Biochemist: The target is the KH type-2 domain of the GTPase Era from Lactobacillus delbrueckii subsp. bulgaricus.

Target sequence: IREQILRLTDQEVPHSTAVWVDQMNQRINGKLQIDATIFVEKDGQKRIIIGQRGSMIKQIGMRSRKEIENLLGEKVNLKLWVKVRR

Starting minibinder: QKAYSAAALVEALSSEDSEEHIRLLLAAHAALDGVVAETVKDPEEIESVISFLEKIEEIVDELAASASEENRRTLRKASRFIRRAIRRLERKLS

Predicted starting complex, target first:
């Protein structure tokens, strides 16, 4: 499994937005804890991801949590961060 | 510290030997990448994101082919979610 994943990623496609799962697989109060960071290249992209009054990042978080719960069949607590990186 | 979603996924999976942890990582990445991808509006960036999502779908499908039945079900769901995200992005281009 690991070897096949490595072969596929030799064809990396660079893009301006990247997702990094910082921590997971720890269950707290019956919920899987997932911490993730969204990296963008520019401040303008960060503003888009956050949205007015944080509305976009809140929607991203709620939609992502629900989809993860749907995929896994268990409850999830999701924390998201947005950082700018070159 | 360079972080692309594919590179982050490979690094995380390299440190995990458990099929359960791999399933969790793939589900989290598929969901986050798919949801974040839908926020992109620049046509050139949308094409790049579609290419990226197609690579993620390919990885997920390959792992599903060798997974246990329970993990295969989760991986197939992730693949369908990614394909739906790709279709939504393609509609933005037309």
């Amino acid at each position: 499994i690991r070897e096949q994943i490595l072969r596929l990623t030799d064809q990396e496609v660079p893009h301006s937005t990247a997702v990094w799962v910082d921590q997971m697989n720890q269950r707290i109060n019956g919920k899987l804890q997932i911490d993730a960071t969204i990296f963008v290249e520019k401040d303008g992209q960060k503003r888009i991801i956050i949205g007015q009054r944080g509305s976009m990042i809140k929607q991203i978080g709620m939609r992502s949590r629900k989809e993860i719960e749907n995929l896994l069949g268990e409850k999830v607590n999701l924390k998201l961060w947005v950082k700018v990186r070159r | 510290q360079k972080a692309y979603s594919a590179a982050a996924l490979v690094e995380a999976l390299s440190s995990e030997d458990s099929e359960e942890h791999i399933r969790l990582l793939l589900a989290a990445h598929a969901a986050l990448d798919g949801v974040v991808a839908e926020t992109v509006k620049d046509p050139e960036e949308i094409e790049s994101v579609i290419s990226f999502l197609e690579k993620i779908e390919e990885i997920v499908d390959e792992l599903a082919a060798s997974a246990s039945e329970e993990n295969r079900r989760t991986l197939r769901k992730a693949s369908r979610f990614i394909r739906r995200a790709i279709r939504r992005l393609e509609r933005k281009l037309s």

All structures and effects here come from computation, not experiment.

Is the binder with arginine in place of Ala12, in helix 1, predicted to be the better one?

Structural biologist: Yes, far better. Alanine makes no steady contact, whereas arginine lies against the target's Trp20 and hydrogen-bonds to the backbone of its Val21. A long side chain with a polar tip seems to suit this strand. The variant becomes the parent sequence.

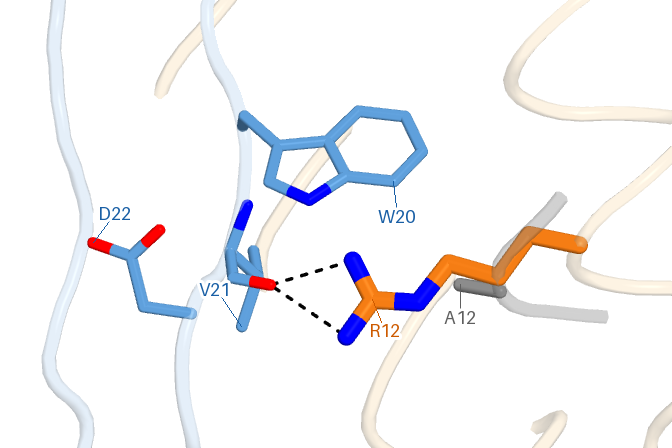
Arginine (orange) in place of Ala12 (gray), with target Trp20, Val21 and Asp22 (blue). Dashes in these pictures mark polar contacts in a single prediction; some don't hold up in repeat predictions, and the text doesn't count them.

Biochemist: Should asparagine in place of Ser48 and phenylalanine in place of Val49, in helix 3, bind worse than the parent sequence?

Structural biologist: No, they should bind better, and both are kept. Position 48 trades a hydrogen bond to the backbone of target Pro14 for packing against Val13. Phenylalanine reaches target Thr17, where valine had no stable partner. Either mutation could be responsible.

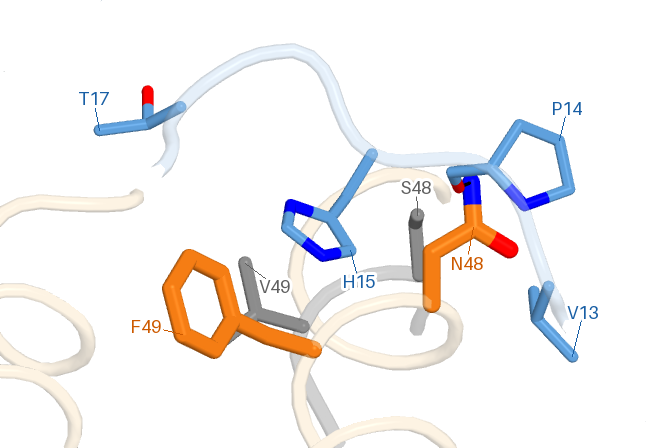
Asparagine and phenylalanine in place of Ser48 and Val49, with target Val13, Pro14, His15 and Thr17.

Biochemist: Would tyrosine in place of Glu45, also in helix 3, change binding?

Structural biologist: Yes, predicted binding is far weaker, so glutamate stays. It hydrogen-bonds to the target's Ser16, and a bulky ring may not fit beside that loop, but the variant has no reliable docking arrangement to inspect.

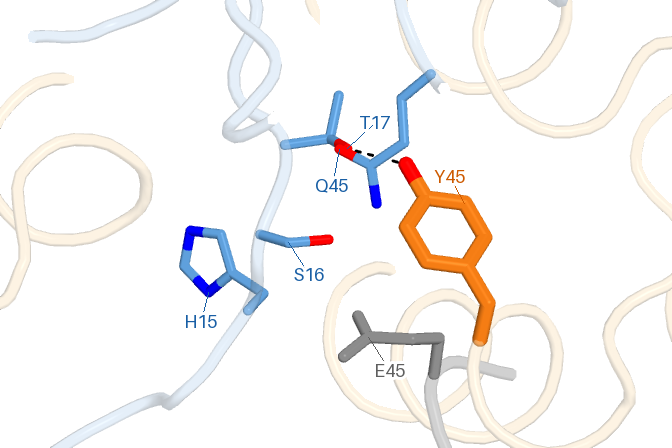
Tyrosine in place of Glu45, with target His15, Ser16, Thr17 and Gln45.

Biochemist: Do alanine in place of Leu13, in helix 1, and glutamine in place of Phe49 leave affinity intact?

Structural biologist: No, predicted affinity drops sharply, and we drop the pair. Glutamine loses the ring's contact with target Thr17. Leucine had no steady partner and alanine only grazes target Arg2. The lost ring may matter, but so might leucine's support of the binder's fold.

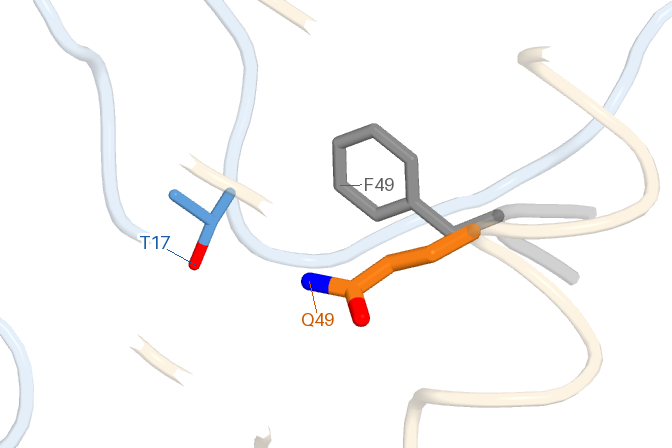
Glutamine in place of Phe49, with target Thr17.

Biochemist: Is the variant with aspartate in place of Ser14, in helix 1, and glutamate in place of Val35, in helix 2, predicted to be better?

Structural biologist: No, far worse, and it is discarded. In the parent sequence, serine's backbone hydrogen-bonds to target Arg2, and valine rests against target Ile60 and Arg63. Burying a charge beside Ile60 could be costly, but with two mutations and no trustworthy pose, that is conjecture.

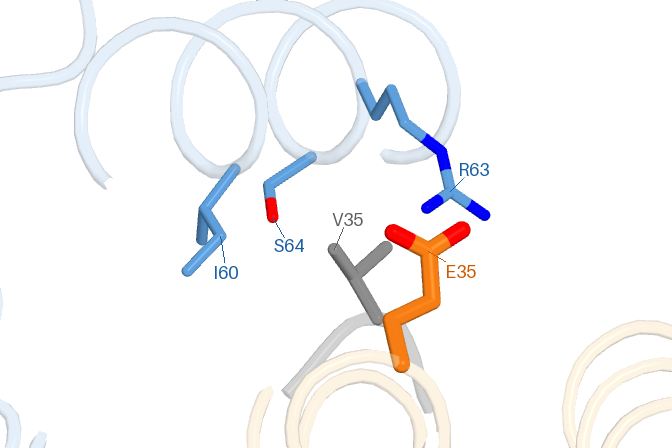
Glutamate in place of Val35, overlaid on the earlier pose, with target Ile60, Arg63 and Ser64.

Biochemist: Should tryptophan in place of Arg12 weaken binding?

Structural biologist: Yes, it is predicted to be much worse, so arginine stays. Tryptophan touches target Trp20 and Val21 but loses the backbone hydrogen bond, and binder Glu20 loses its salt bridge to target Arg27. Bulk alone apparently cannot replace arginine's polar tip.

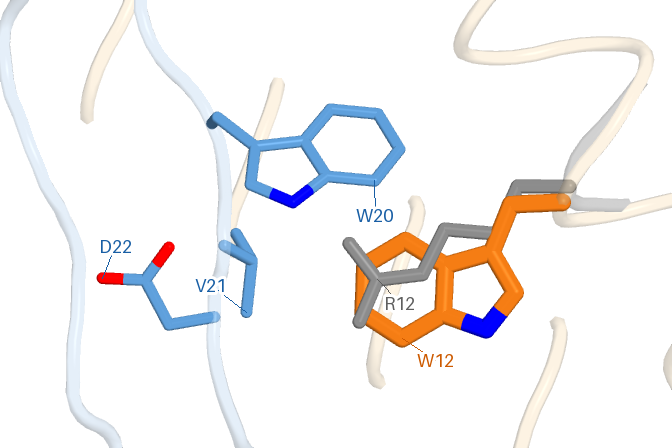
Tryptophan in place of Arg12, with target Trp20, Val21 and Asp22.

Biochemist: Would asparagine in place of Tyr4, in the binder's opening loop, make any difference?

Structural biologist: Yes, modelled binding is stronger, and we carry it forward. Tyrosine touches target Ala18, Phe39 and Arg85. Asparagine keeps only Ala18, but its backbone hydrogen-bonds to target His15. Perhaps the smaller residue lets the loop settle more comfortably.

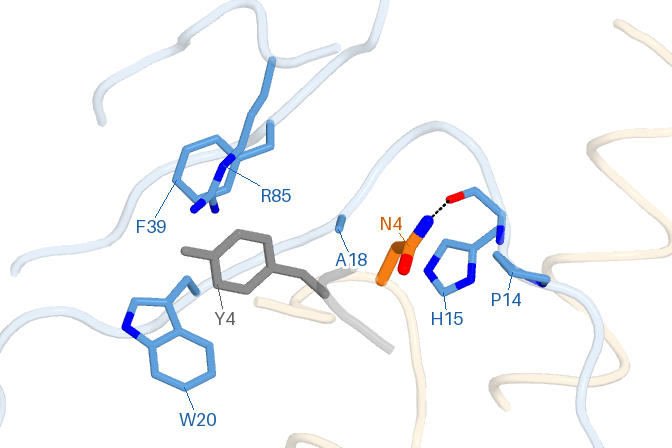
Asparagine in place of Tyr4, with target Pro14, His15, Ala18, Trp20, Phe39 and Arg85.

Biochemist: Does histidine in place of Phe81, in helix 4, preserve affinity?

Structural biologist: No, computed affinity falls, so phenylalanine remains. It leans on target Glu67. Histidine adds a hydrogen bond there and touches target Leu71, but binder Thr74 and Ala78 lose their hold on Leu71. The new bond seems not to repay that loss.

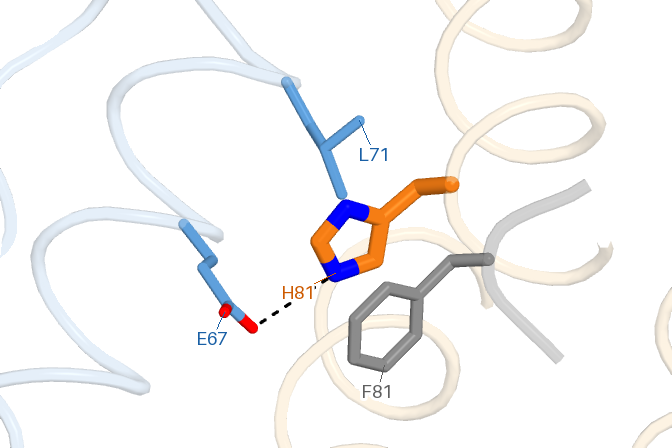
Histidine in place of Phe81, with target Glu67 and Leu71.

Biochemist: Do leucine in place of Val10, in helix 1, and phenylalanine in place of Glu45 give a better predicted binder?

Structural biologist: No, a far worse one, which we set aside. Leucine keeps valine's contact with target Ile5 but loses Leu6. Phenylalanine exchanges hydrogen bonds to target Ser16 for packing against Thr17, Val40 and Ile49, and the binder shifts. This echoes tyrosine at 45, though leucine may contribute.

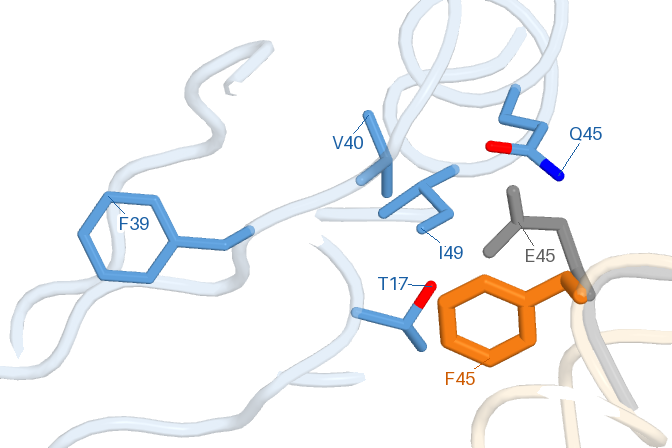
Phenylalanine in place of Glu45, with the old binder overlaid on the new pose, beside target Thr17, Phe39, Val40, Gln45 and Ile49.

Biochemist: Should histidine in place of Ala78, in helix 4, bind worse?

Structural biologist: Yes, far worse by prediction, so alanine stays. Both touch target Leu71, and histidine even hydrogen-bonds to its backbone. However, binder Asn4 loses target His15 and Ala18. The larger side chain may tilt the binder, as the local contacts don't explain the drop.

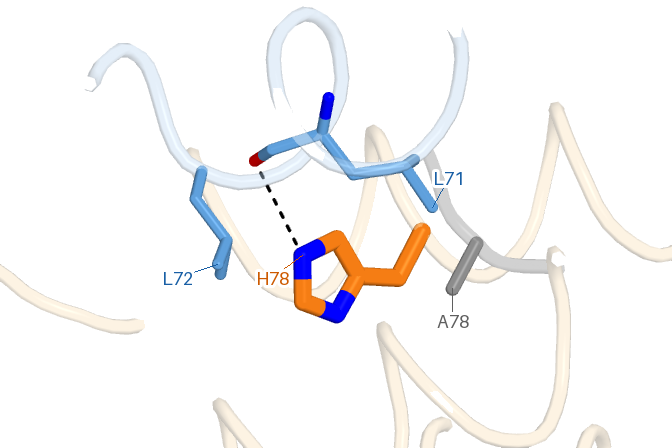
Histidine in place of Ala78, with target Leu71 and Leu72.

Biochemist: Would tyrosine in place of Asn4, valine in place of Leu13 and tyrosine in place of Phe81 alter binding?

Structural biologist: Yes, we expect much weaker binding and keep none. Tyr4 touches target Arg85 but gives up His15 and Ala18, Val13 loses a faint contact with target Arg2, and Tyr81 still meets target Glu67. This fits the earlier preference for asparagine, without isolating it.

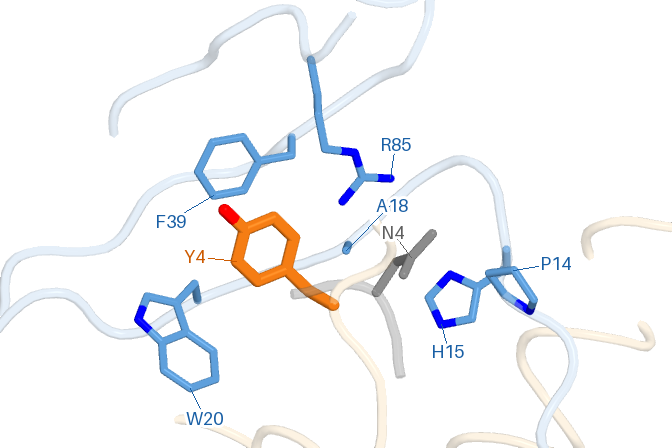
Tyrosine in place of Asn4, with target Pro14, His15, Ala18, Trp20, Phe39 and Arg85.

Biochemist: Is affinity intact with arginine in place of Leu24 and alanine in place of Asp33, in helix 2, plus glutamine in place of Glu54, in helix 3?

Structural biologist: Predicted affinity actually increases, making this the parent sequence. Arginine retains leucine's packing against target Met24, Leu32 and Leu72 and adds a salt bridge to Glu74. Position 33 still only brushes target Val19, and 54 has no steady contact. The salt bridge is a plausible cause, but two acids also disappear and the binder shifts, releasing Asn4's contacts with target His15 and Ala18.

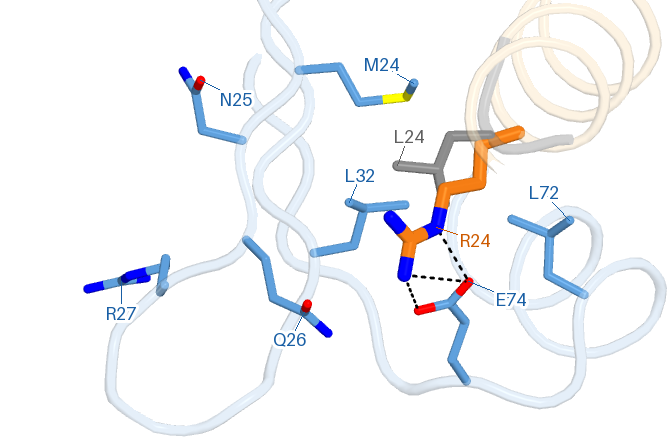
Arginine in place of Leu24, with target Met24, Gln26, Leu32, Leu72 and Glu74.

Biochemist: Is the variant with valine in place of Ala31 in helix 2, arginine in place of Glu62 in helix 3 and proline in place of Phe81 predicted to be better?

Structural biologist: No, worse, so it is not kept. Valine adds target Ser64 to alanine's contacts, but arginine forfeits a salt bridge to target Arg7, and proline loses target Glu67 and may distort helix 4. The blame cannot be divided among them.

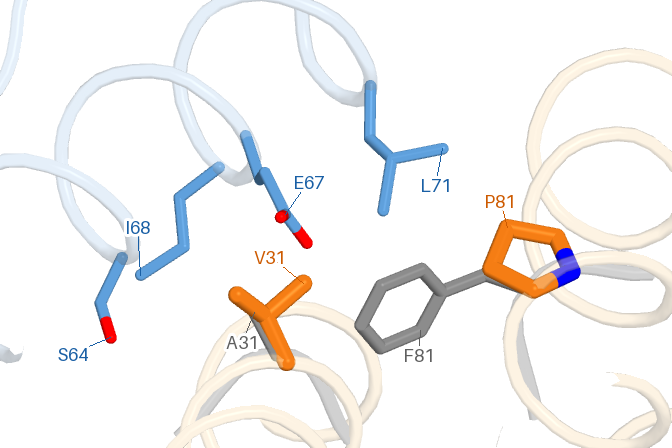
Valine and proline in place of Ala31 and Phe81, with target Ser64, Glu67, Ile68 and Leu71.

Biochemist: Should valine in place of both Ala27 and Thr39, in helix 2, with aspartate in place of Glu45, bind worse?

Structural biologist: No, it should bind better, and all three go forward. Val27 adds target Ile68 to its contacts with Leu71 and Leu72. Val39 keeps target Met56 and Ile60 but loses Ile48 and Ile49. Glutamate had moved to the backbone of target Glu41 and Lys42, whereas aspartate hydrogen-bonds to target Ser16, Thr17 and Gln45. The pose shifts too, so no single mutation gets the credit.

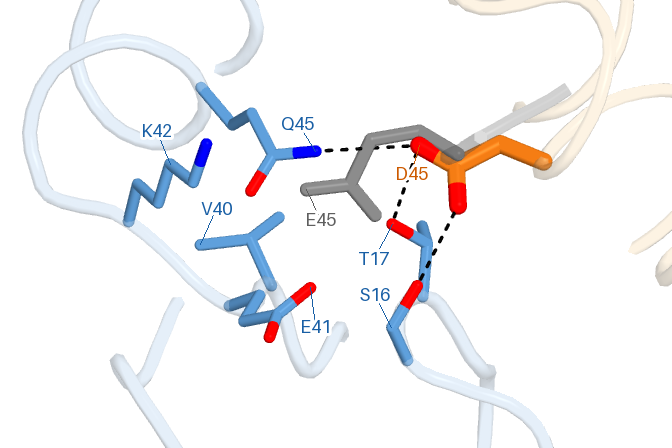
Aspartate in place of Glu45, with target Ser16, Thr17, Glu41, Lys42 and Gln45.

Biochemist: Would valine in place of Ile22, in helix 2, bind any differently?

Structural biologist: No, predicted binding is essentially unchanged, and the parent sequence stands. Neither residue steadily touches the target, which probably explains the indifference.

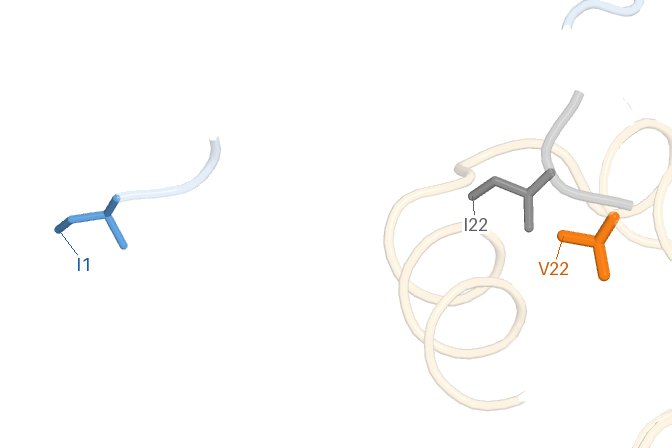
Valine in place of Ile22, with target Ile1.

Biochemist: Does tyrosine in place of the binder's Leu32, in helix 2, leave affinity intact?

Structural biologist: No, predicted affinity drops, so leucine stays. It sits against target Val19 and Ser64. Tyrosine reaches further, hydrogen-bonding to the backbone of target Thr37 and Ile38, but binder Val27 loses target Ile68, and binder Asp45 loses target Gln45. The ring may wedge neighboring contacts apart.

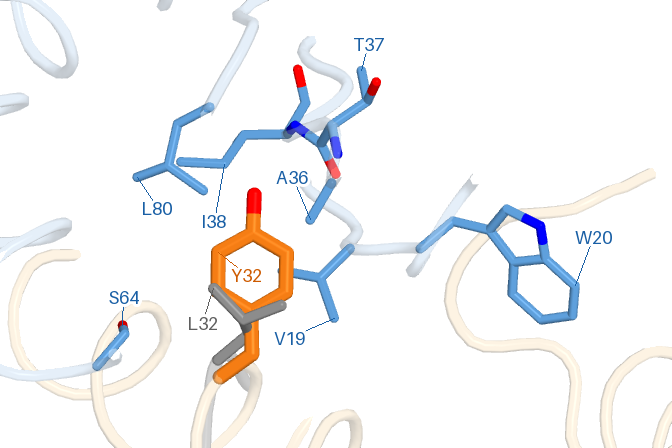
Tyrosine in place of binder Leu32, with target Val19, Thr37, Ile38, Ser64 and Leu80.

Biochemist: Which design is best overall?

Structural biologist: The one that gained Val27, Val39 and Asp45, which is predicted to bind far better than the start.

Final sequence: QKANSAAALVERLSSEDSEEHIRRLLVAHAALAGVVAEVVKDPEDIENFISFLQKIEEIVDELAASASEENRRTLRKASRFIRRAIRRLERKLS

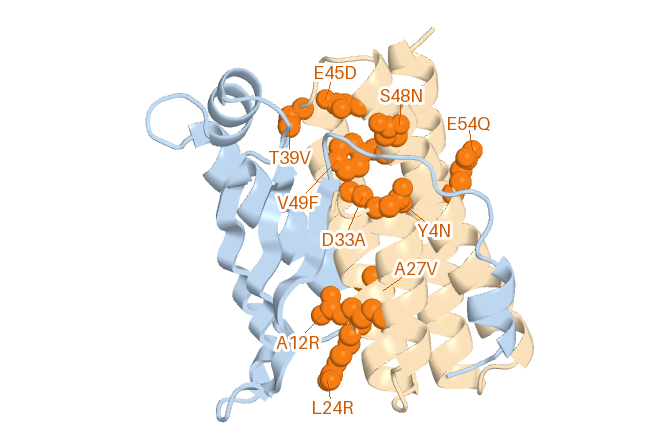
The final complex, with the target pale blue, the binder pale orange and mutated side chains as orange spheres.

Biochemist: What does this target want from a binder?

Structural biologist: The predictions favor a nonpolar face on helix 2, where binder Leu25, Val27, Ala31, Leu32, Val35, Val36 and Val39 cover the target's Val19, Val21, Met56, Ile60, Ile68, Leu71 and Leu72. At 12 and 24, they favor arginine, which packs with its stem while its tip can reach the target's Val21 backbone or Glu74. The best design also has a short acid at binder position 45 for target Ser16 and Thr17, and phenylalanines at 49 and 81 for target Thr17 and Glu67, though aspartate and Phe49 only arrived alongside other mutations.

The predictions argue against rings at binder positions 4, 12, 32, 45 and 78, against histidine at 81 and, less certainly, against a charge at 35. An extra hydrogen bond seems a poor bargain when it costs packing elsewhere.